An arginine on one of the target's helices stands out at this site, within reach of two of the binder's loops and beside a stretch of β-strand that carries two glutamates. The target is an antibiotic biosynthesis monooxygenase from Actinomycetes, possibly a single domain of it, and the binder is a nanobody.

Target sequence: MTAVTLMMLARIPEDGLPAFDTYENTVLPLLARYRGTLERRLRGTDDRTEIHLITFASEADYQAYRKDPERLAAAPGLQASRAEVEVFTVRDLG

Starting nanobody: QVQLVESGGGSVQAGGSLRLSCAASGQTLGISWLGWFRQAPGKEREGVAALYTDDSRTYYADSVKGRFTVSLDNAKNTVYLQMNSLKPEDTALYYCAATHRYFNVKLPEGKFDYWGQGTQVTVSA

Here is the predicted structure of the unmutated complex.
């Protein structure tokens, strides 16, 4: 099984940060259930962006994380934050 | 980054059925939404159906509810549109669309980043 690396980019509205943080505190601990690791978590200095570098042991592990019942139940919090989130695969160039 | 190839279009008599397929390749991991859009001659492109990949929620335009079903085969990275009880008004070029963006509103046409070339559906009276 080949490890997969993902980039998450979030753009967070001014008044959405508390809801976004609550969401993150709920879902990031779930990564470990699926052999996922938060390699880096970076926030823009104005608190309006956040970047994650995340690895999973396999694509199947990532798909299982996405479907985790606790993660899905937390989705309204992400909605309330109105953050715009993208996730895409990357490779580490060194 | 995501390539989408539609197939399954064709000509059919009113009341008939067709199943459209859309094969996705490239950065398919992380696709959050898959959708079907259509454009009839002289009309603006409109949303037909969409599927949210995290929990398989589906949304349909009112004009197709109960007649069309969107579904996803994750193993093949292929989304389907089953079209039943076809009407001449369903005649259009049908597009598959995808995005990596997470949003939580109905068929927001401007949020889809990747588009197929389309497959023609023609329904004769």
């Amino acid at each position: 099984m080949t490890a997969v690396t993902l980039m998450m980019l979030a753009r967070i509205p001014e008044d959405g940060l508390p809801a976004f943080d609550t969401y993150e505190n709920t879902v990031l601990p779930l990564l470990a259930r699926y052999r996922g690791t938060l390699e880096r978590r970076l926030r823009g200095t104005d608190d309006r962006t956040e970047i994650h570098l995340i690895t999973f042991a396999s694509e199947a592990d990532y798909q299982a994380y996405r479907k985790d019942p606790e993660r899905l139940a937390a989705a309204p919090g992400l909605q309330a934050s109105r953050a715009e989130v993208e996730v895409f695969t990357v490779r580490d160039l060194g | 980054q995501v390539q989408l190839v539609e197939s399954g279009g064709g000509s059919v008599q009113a009341g008939g059925s067709l199943r459209l397929s859309c094969a996705a390749s490239g950065q398919t991991l992380g696709i959050s939404w898959l959708g079907w859009f259509r454009q009839a001659p002289g009309k603006e492109r409109e949303g037909v159906a969409a599927l949210y990949t995290d929990d398989s929620r589906t949304y349909y335009a009112d004009s197709v509810k109960g007649r069309f079903t969107v579904s996803l085969d994750n193993a093949k990275n292929t989304v389907y549109l089953q079209m039943n009880s076809l009407k001449p008004e369903d005649t259009a070029l049908y597009y598959c669309a995808a995005t990596h963006r997470y949003f939580n509103v109905k068929l927001p046409e401007g949020k889809f980043d990747y588009w197929g070339q389309g497959t023609q559906v023609t329904v004769s009276a």

All structures and outcomes here come from a structure prediction model, so real binding may differ. Residues are numbered sequentially along each chain, not by an antibody scheme.

At the start, the binder's CDR1 lies between the helix carrying the target's Arg66 and the strand residue Thr89. CDR2 faces the target's Arg66, Arg71 and Leu72, while CDR3 follows the strand from Val85 to Phe88.

The first variant swaps Thr53 to Val in CDR2, where the threonine hydrogen-bonds to the target's Arg66 and, through its backbone, to Lys67. Predicted binding is improved, and the swap is kept. Valine only grazes those residues, while the binder's Asn104 gains a hydrogen bond to the backbone of the target's Gln79, so the benefit may be indirect.

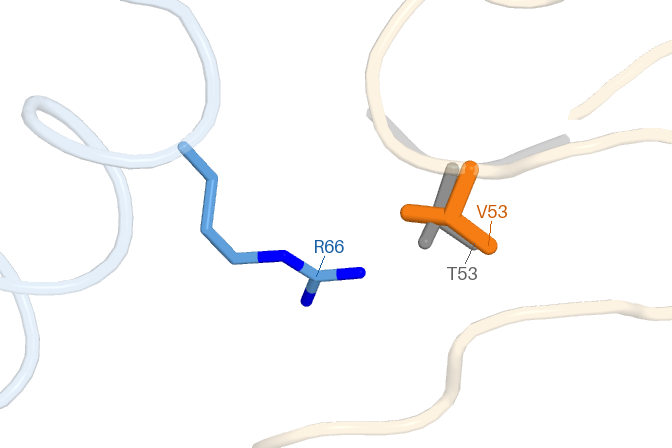
Thr53 to Val beside Arg66, with the old side chain gray, the new one orange and target residues blue. These views use one predicted model apiece and draw its polar contacts as dashes; the text counts only contacts that most of the models share.

Leu29 to Phe enlarges a CDR1 residue nestled among the target's Glu59, Tyr62, Gln63 and Thr89. This is expected to hurt. The pose shifts, the ring meets Glu59, Ala60 and Gln63, and although CDR3 gains strand contacts, the binder loses one bond each to Arg66 and Arg71. The rearrangement may matter more than the ring itself.

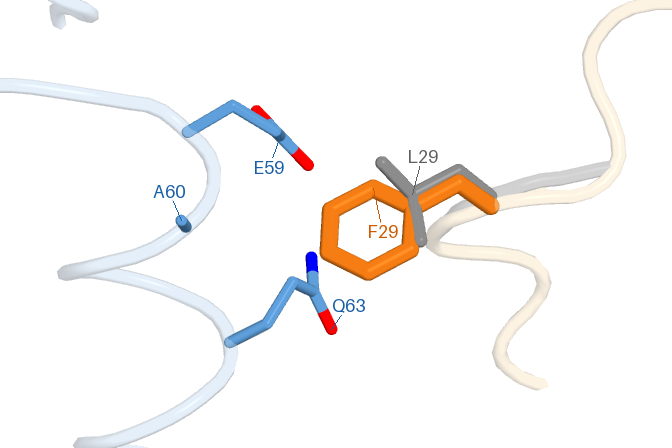
Leu29 to Phe near the target's Glu59, Ala60 and Gln63, with the old binder laid onto the new pose.

In CDR3, Arg101 to Glu reverses the charge of a side chain resting against the target's Glu86. The predicted loss is large, and the binder can no longer be placed reliably. Repulsion from the target's Glu84 and Glu86 is a likely contributor.

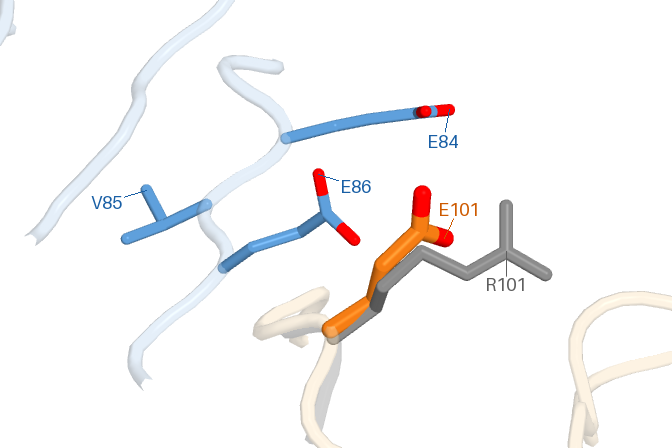
Arg101 to Glu, laid onto the earlier pose, by the target's Glu84, Val85 and Glu86.

Asp54 to Glu lengthens the CDR2 residue that forms salt bridges with the target's Arg66 and Arg71. Predicted binding is sharply reduced, with no dependable pose. The charge is the same, which suggests that pairing with both arginines depends on aspartate's shorter reach.

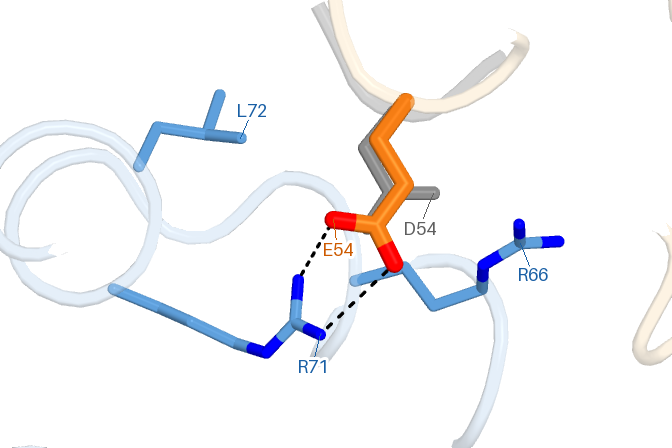
Asp54 to Glu with the target's Arg66, Arg71 and Leu72.

Next door, Asp55 to Tyr puts a ring where the binder touches the target's Leu72. The swap is predicted to be very damaging. No convincing complex emerges; the ring may be too bulky, or the acid may be needed near the target's arginines.

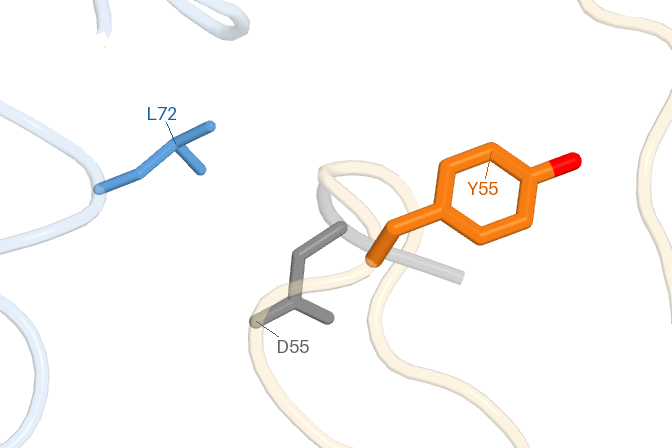
Asp55 to Tyr beside the target's Leu72.

Lys111 to Tyr replaces the CDR3 residue that forms a salt bridge with the target's Glu84. The result is a predicted loss. Tyrosine finds no lasting contact, so the charge pair probably goes uncompensated.

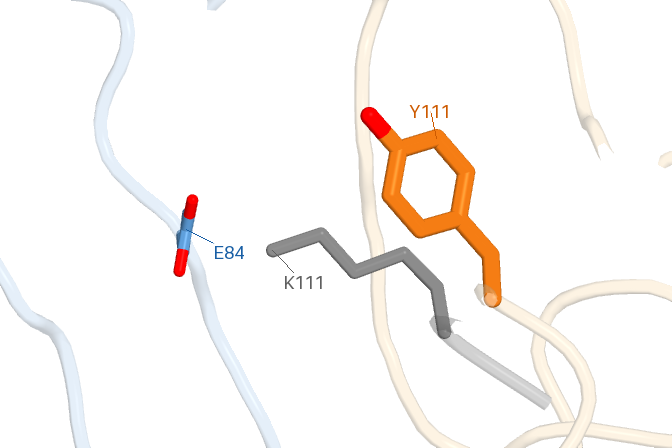
Lys111 to Tyr near the target's Glu84.

Asn104 to Thr alters a CDR3 residue that leans on the target's Gln79 and hydrogen-bonds to its backbone. Predicted binding is essentially unchanged, and asparagine stays. Threonine still touches Gln79 without the bond, and the binder's Tyr102 leaves the target's Leu78, but new CDR3 contacts with Glu86 and Val87 may offset these losses.

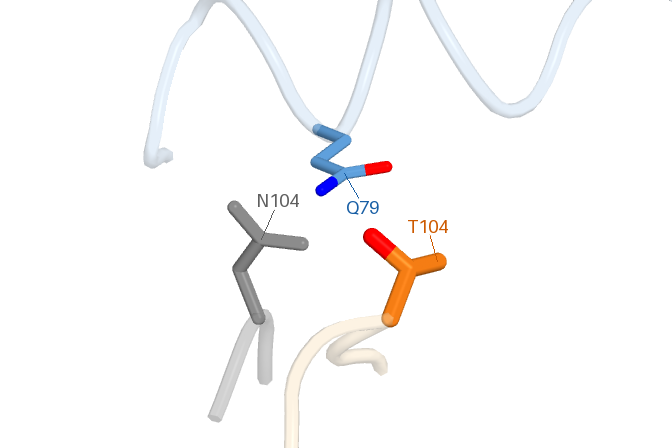
Asn104 to Thr against the target's Gln79.

Ser32 to Glu adds an acid to CDR1, where serine only brushes the target's Arg66. It is expected to hurt badly, and the binder's placement becomes uncertain. Despite the nearby arginine, a carboxylate may be poorly accommodated so close to the target's Tyr62 and Val87.

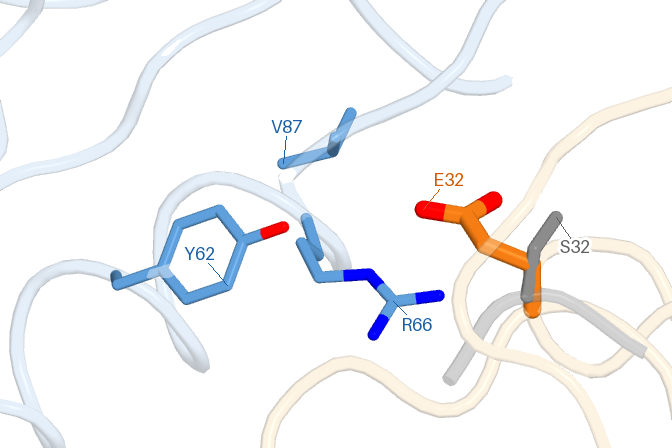
Ser32 to Glu among the target's Tyr62, Arg66 and Val87.

Another variant combines Ser32 to Leu with His100 to Asn. The binder's serine has only that faint contact with Arg66, and its histidine skims the target's Val85, Glu86 and Val87. The pair is predicted to be advantageous, and both join Val53 in the best design so far. Leu32 lightly touches Arg66 and Val87, while Asn100 sits against Val87 and bonds to its backbone through both main chain and side chain. The binder's Arg101 gains a salt bridge with Glu86, and its Asp113 no longer lies close to that like charge. Better strand pairing is a plausible cause, though neither swap is tested alone.

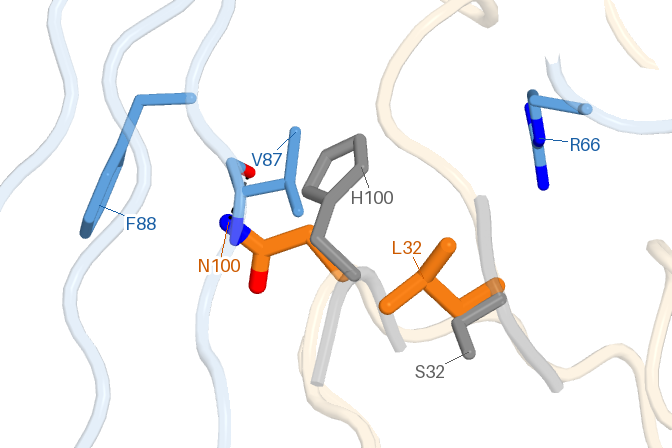
His100 to Asn and Ser32 to Leu with the target's Arg66, Val87 and Phe88.

Ile31 to Val comes with Arg101 to Asn. The binder's Ile31 bonds to the target's Arg66 through its backbone, and Arg101 pairs with Glu86. Predicted binding is greatly reduced. Val31 keeps the backbone bond, whereas Asn101 touches Glu86 without a salt bridge. The missing positive charge is the likelier cause, but the valine may contribute.

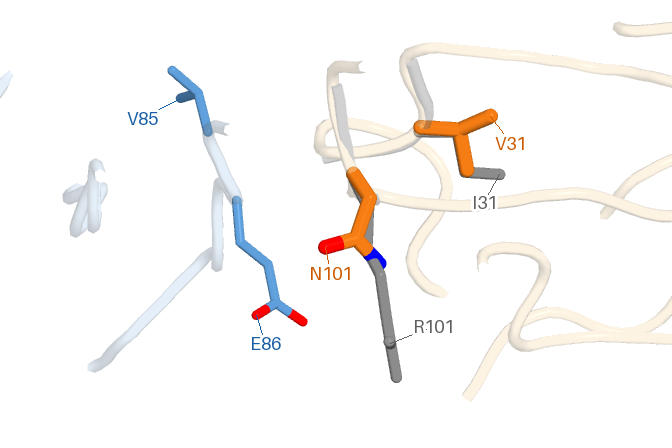
Arg101 to Asn and Ile31 to Val, with the target's Val85 and Glu86.

Gly30 to Ile adds a side chain where CDR1 makes only glancing contact with the target's Val87 and Thr89. The predicted gain is large, and the swap is carried forward. Isoleucine rests against the target's Phe88, and covering that hydrophobic ring probably helps. Elsewhere, the binder's Phe103 gains contact with Glu84 and its Leu29 loses contact with Val4.

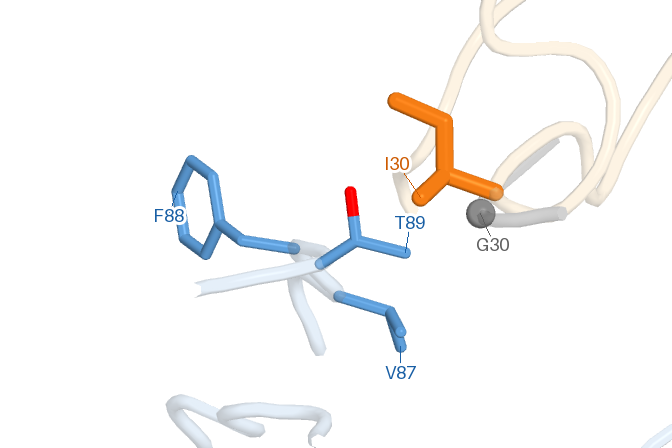
Gly30 to Ile alongside the target's Val87, Phe88 and Thr89.

Leu29 to Phe returns in this new background, where leucine contacts the target's Glu59, Tyr62, Gln63 and Thr89 and its backbone bonds to Arg66. The swap is predicted to be tolerated, but is not adopted. Phenylalanine keeps those contacts and reaches the target's Val4, while the binder's Ile30 loses Phe88, possibly an even trade.

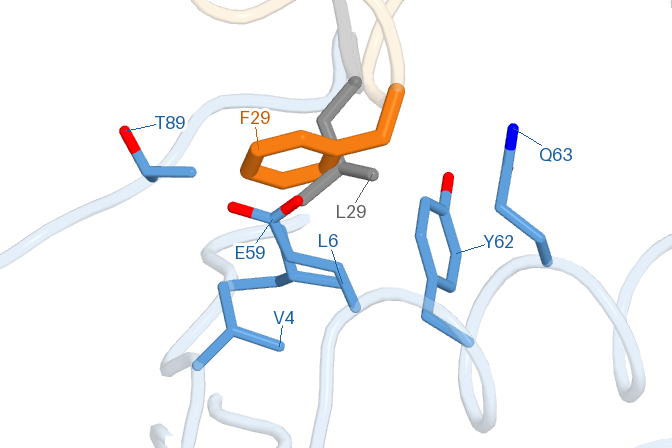
Leu29 to Phe among the target's Val4, Leu6, Glu59, Tyr62, Gln63 and Thr89.

Tyr102 to Leu and Asn104 to Gln change CDR3 together. The tyrosine lies against the target's Leu78 and Val85 and pairs with the Val85 backbone, while the asparagine holds Gln79. Predicted binding is reduced. Leu102 keeps Leu78 and the backbone bond but loses the packing against Val85. Gln104 touches Gln79 and Arg82 and moves its hydrogen bond to the backbone of the target's Ala83. Either change could be responsible.

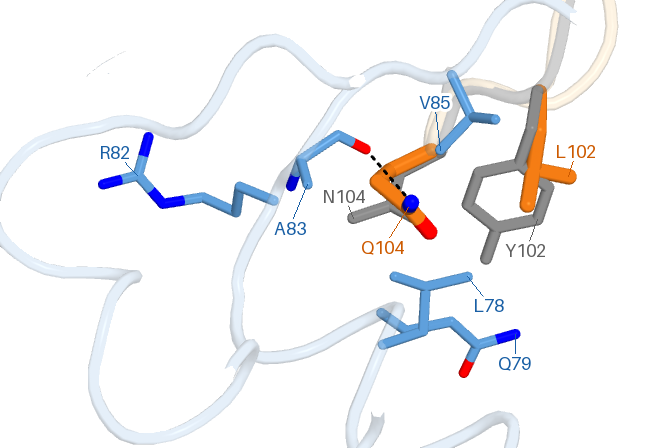
Tyr102 to Leu and Asn104 to Gln with the target's Leu78, Gln79, Arg82, Ala83 and Val85.

Leu29 to Phe is next paired with Phe112 to Tyr. The binder's leucine occupies its niche by the target's Tyr62, and Phe112, in CDR3, has no stable target contact. Predicted binding is about unchanged, and neither swap is kept. Tyr112 also stays clear of the target, and the binder again trades contact with Phe88 for Val4.

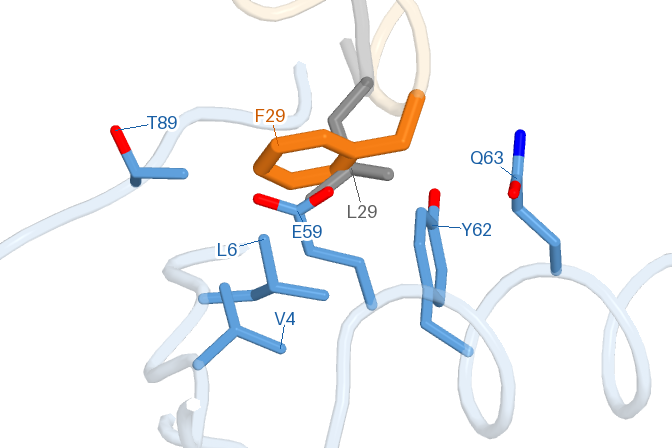
Leu29 to Phe with target residues including Val4, Tyr62 and Thr89.

A further variant joins Leu29 to Phe, in the same niche, with Tyr52 to Leu, at a CDR2 residue that just reaches the target's Arg71. This combination is predicted to be damaging. Phe29 makes the same trade as before, and Leu52 has no persistent contact. Since Phe29 alone is tolerated in this background, the loss probably comes from removing Tyr52, whose faint contact does little to explain it.

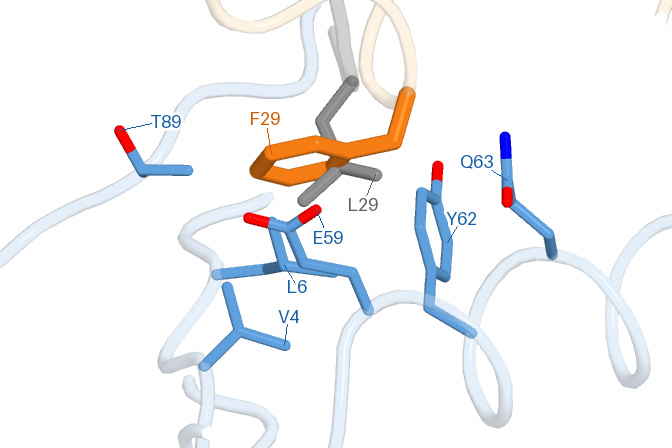
Leu29 to Phe surrounded by target residues including Glu59, Tyr62 and Gln63.

Asp55 to Phe and Arg101 to Gly replace binder residues that touch the target's Leu72 and Glu86, respectively. A large predicted loss follows, with no trustworthy pose. The effects cannot be separated, but both swaps remove charges whose replacement was costly earlier.

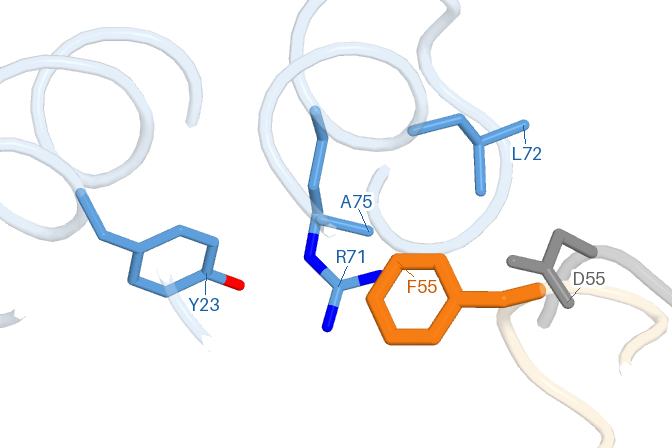
Asp55 to Phe near the target's Tyr23, Arg71, Leu72 and Ala75.

Tyr102 to Leu, on its own, removes the binder ring that spans the target's Leu78 and Val85. The swap is expected to hurt. Leucine retains Leu78 and the backbone bond but no longer lies against Val85, suggesting that the ring's reach matters, here and in the earlier paired swap.

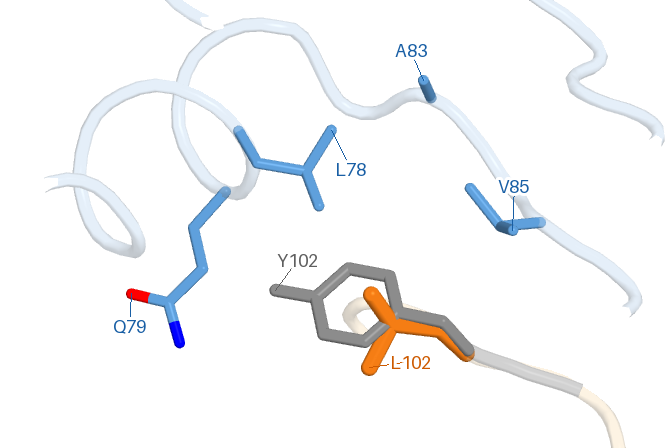
Tyr102 to Leu with the target's Leu78, Gln79, Ala83 and Val85.

The best design overall carries Gly30 to Ile, Ser32 to Leu, Thr53 to Val and His100 to Asn. Its predicted binding is greatly improved over the start, and its interface is modelled with confidence.

Final nanobody: QVQLVESGGGSVQAGGSLRLSCAASGQTLIILWLGWFRQAPGKEREGVAALYVDDSRTYYADSVKGRFTVSLDNAKNTVYLQMNSLKPEDTALYYCAATNRYFNVKLPEGKFDYWGQGTQVTVSA

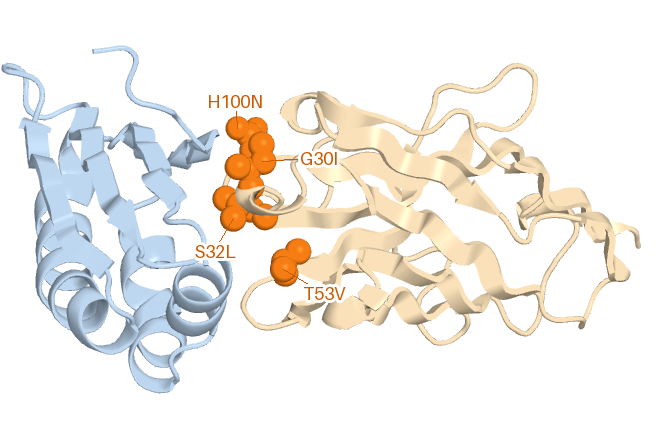
The final complex, with the target pale blue, the binder pale orange and side chains that differ from the start as orange spheres.

Against this target, the predictions favor a CDR3 that pairs backbone to backbone with the strand, with Asn100 at the target's Val87 and Tyr102 at Val85. They also favor hydrophobic cover, from Ile30 over the target's Phe88, the Tyr102 ring across Leu78 and Val85, and Leu29 beside Tyr62. Charges are best matched locally: the short acid Asp54 faces the target's Arg66 and Arg71, while Arg101 and Lys111 face Glu86 and Glu84. In the binder, valine suits position 53, leucine at 32 is favored in company with Asn100, and position 104 accepts asparagine or threonine.

The predictions argue against glutamate at binder positions 32, 54 and 101, an aromatic ring at 55, giving up Arg101 or Lys111, and leucine in place of Tyr102 or, probably, Tyr52. Phenylalanine at 29 is neutral at best.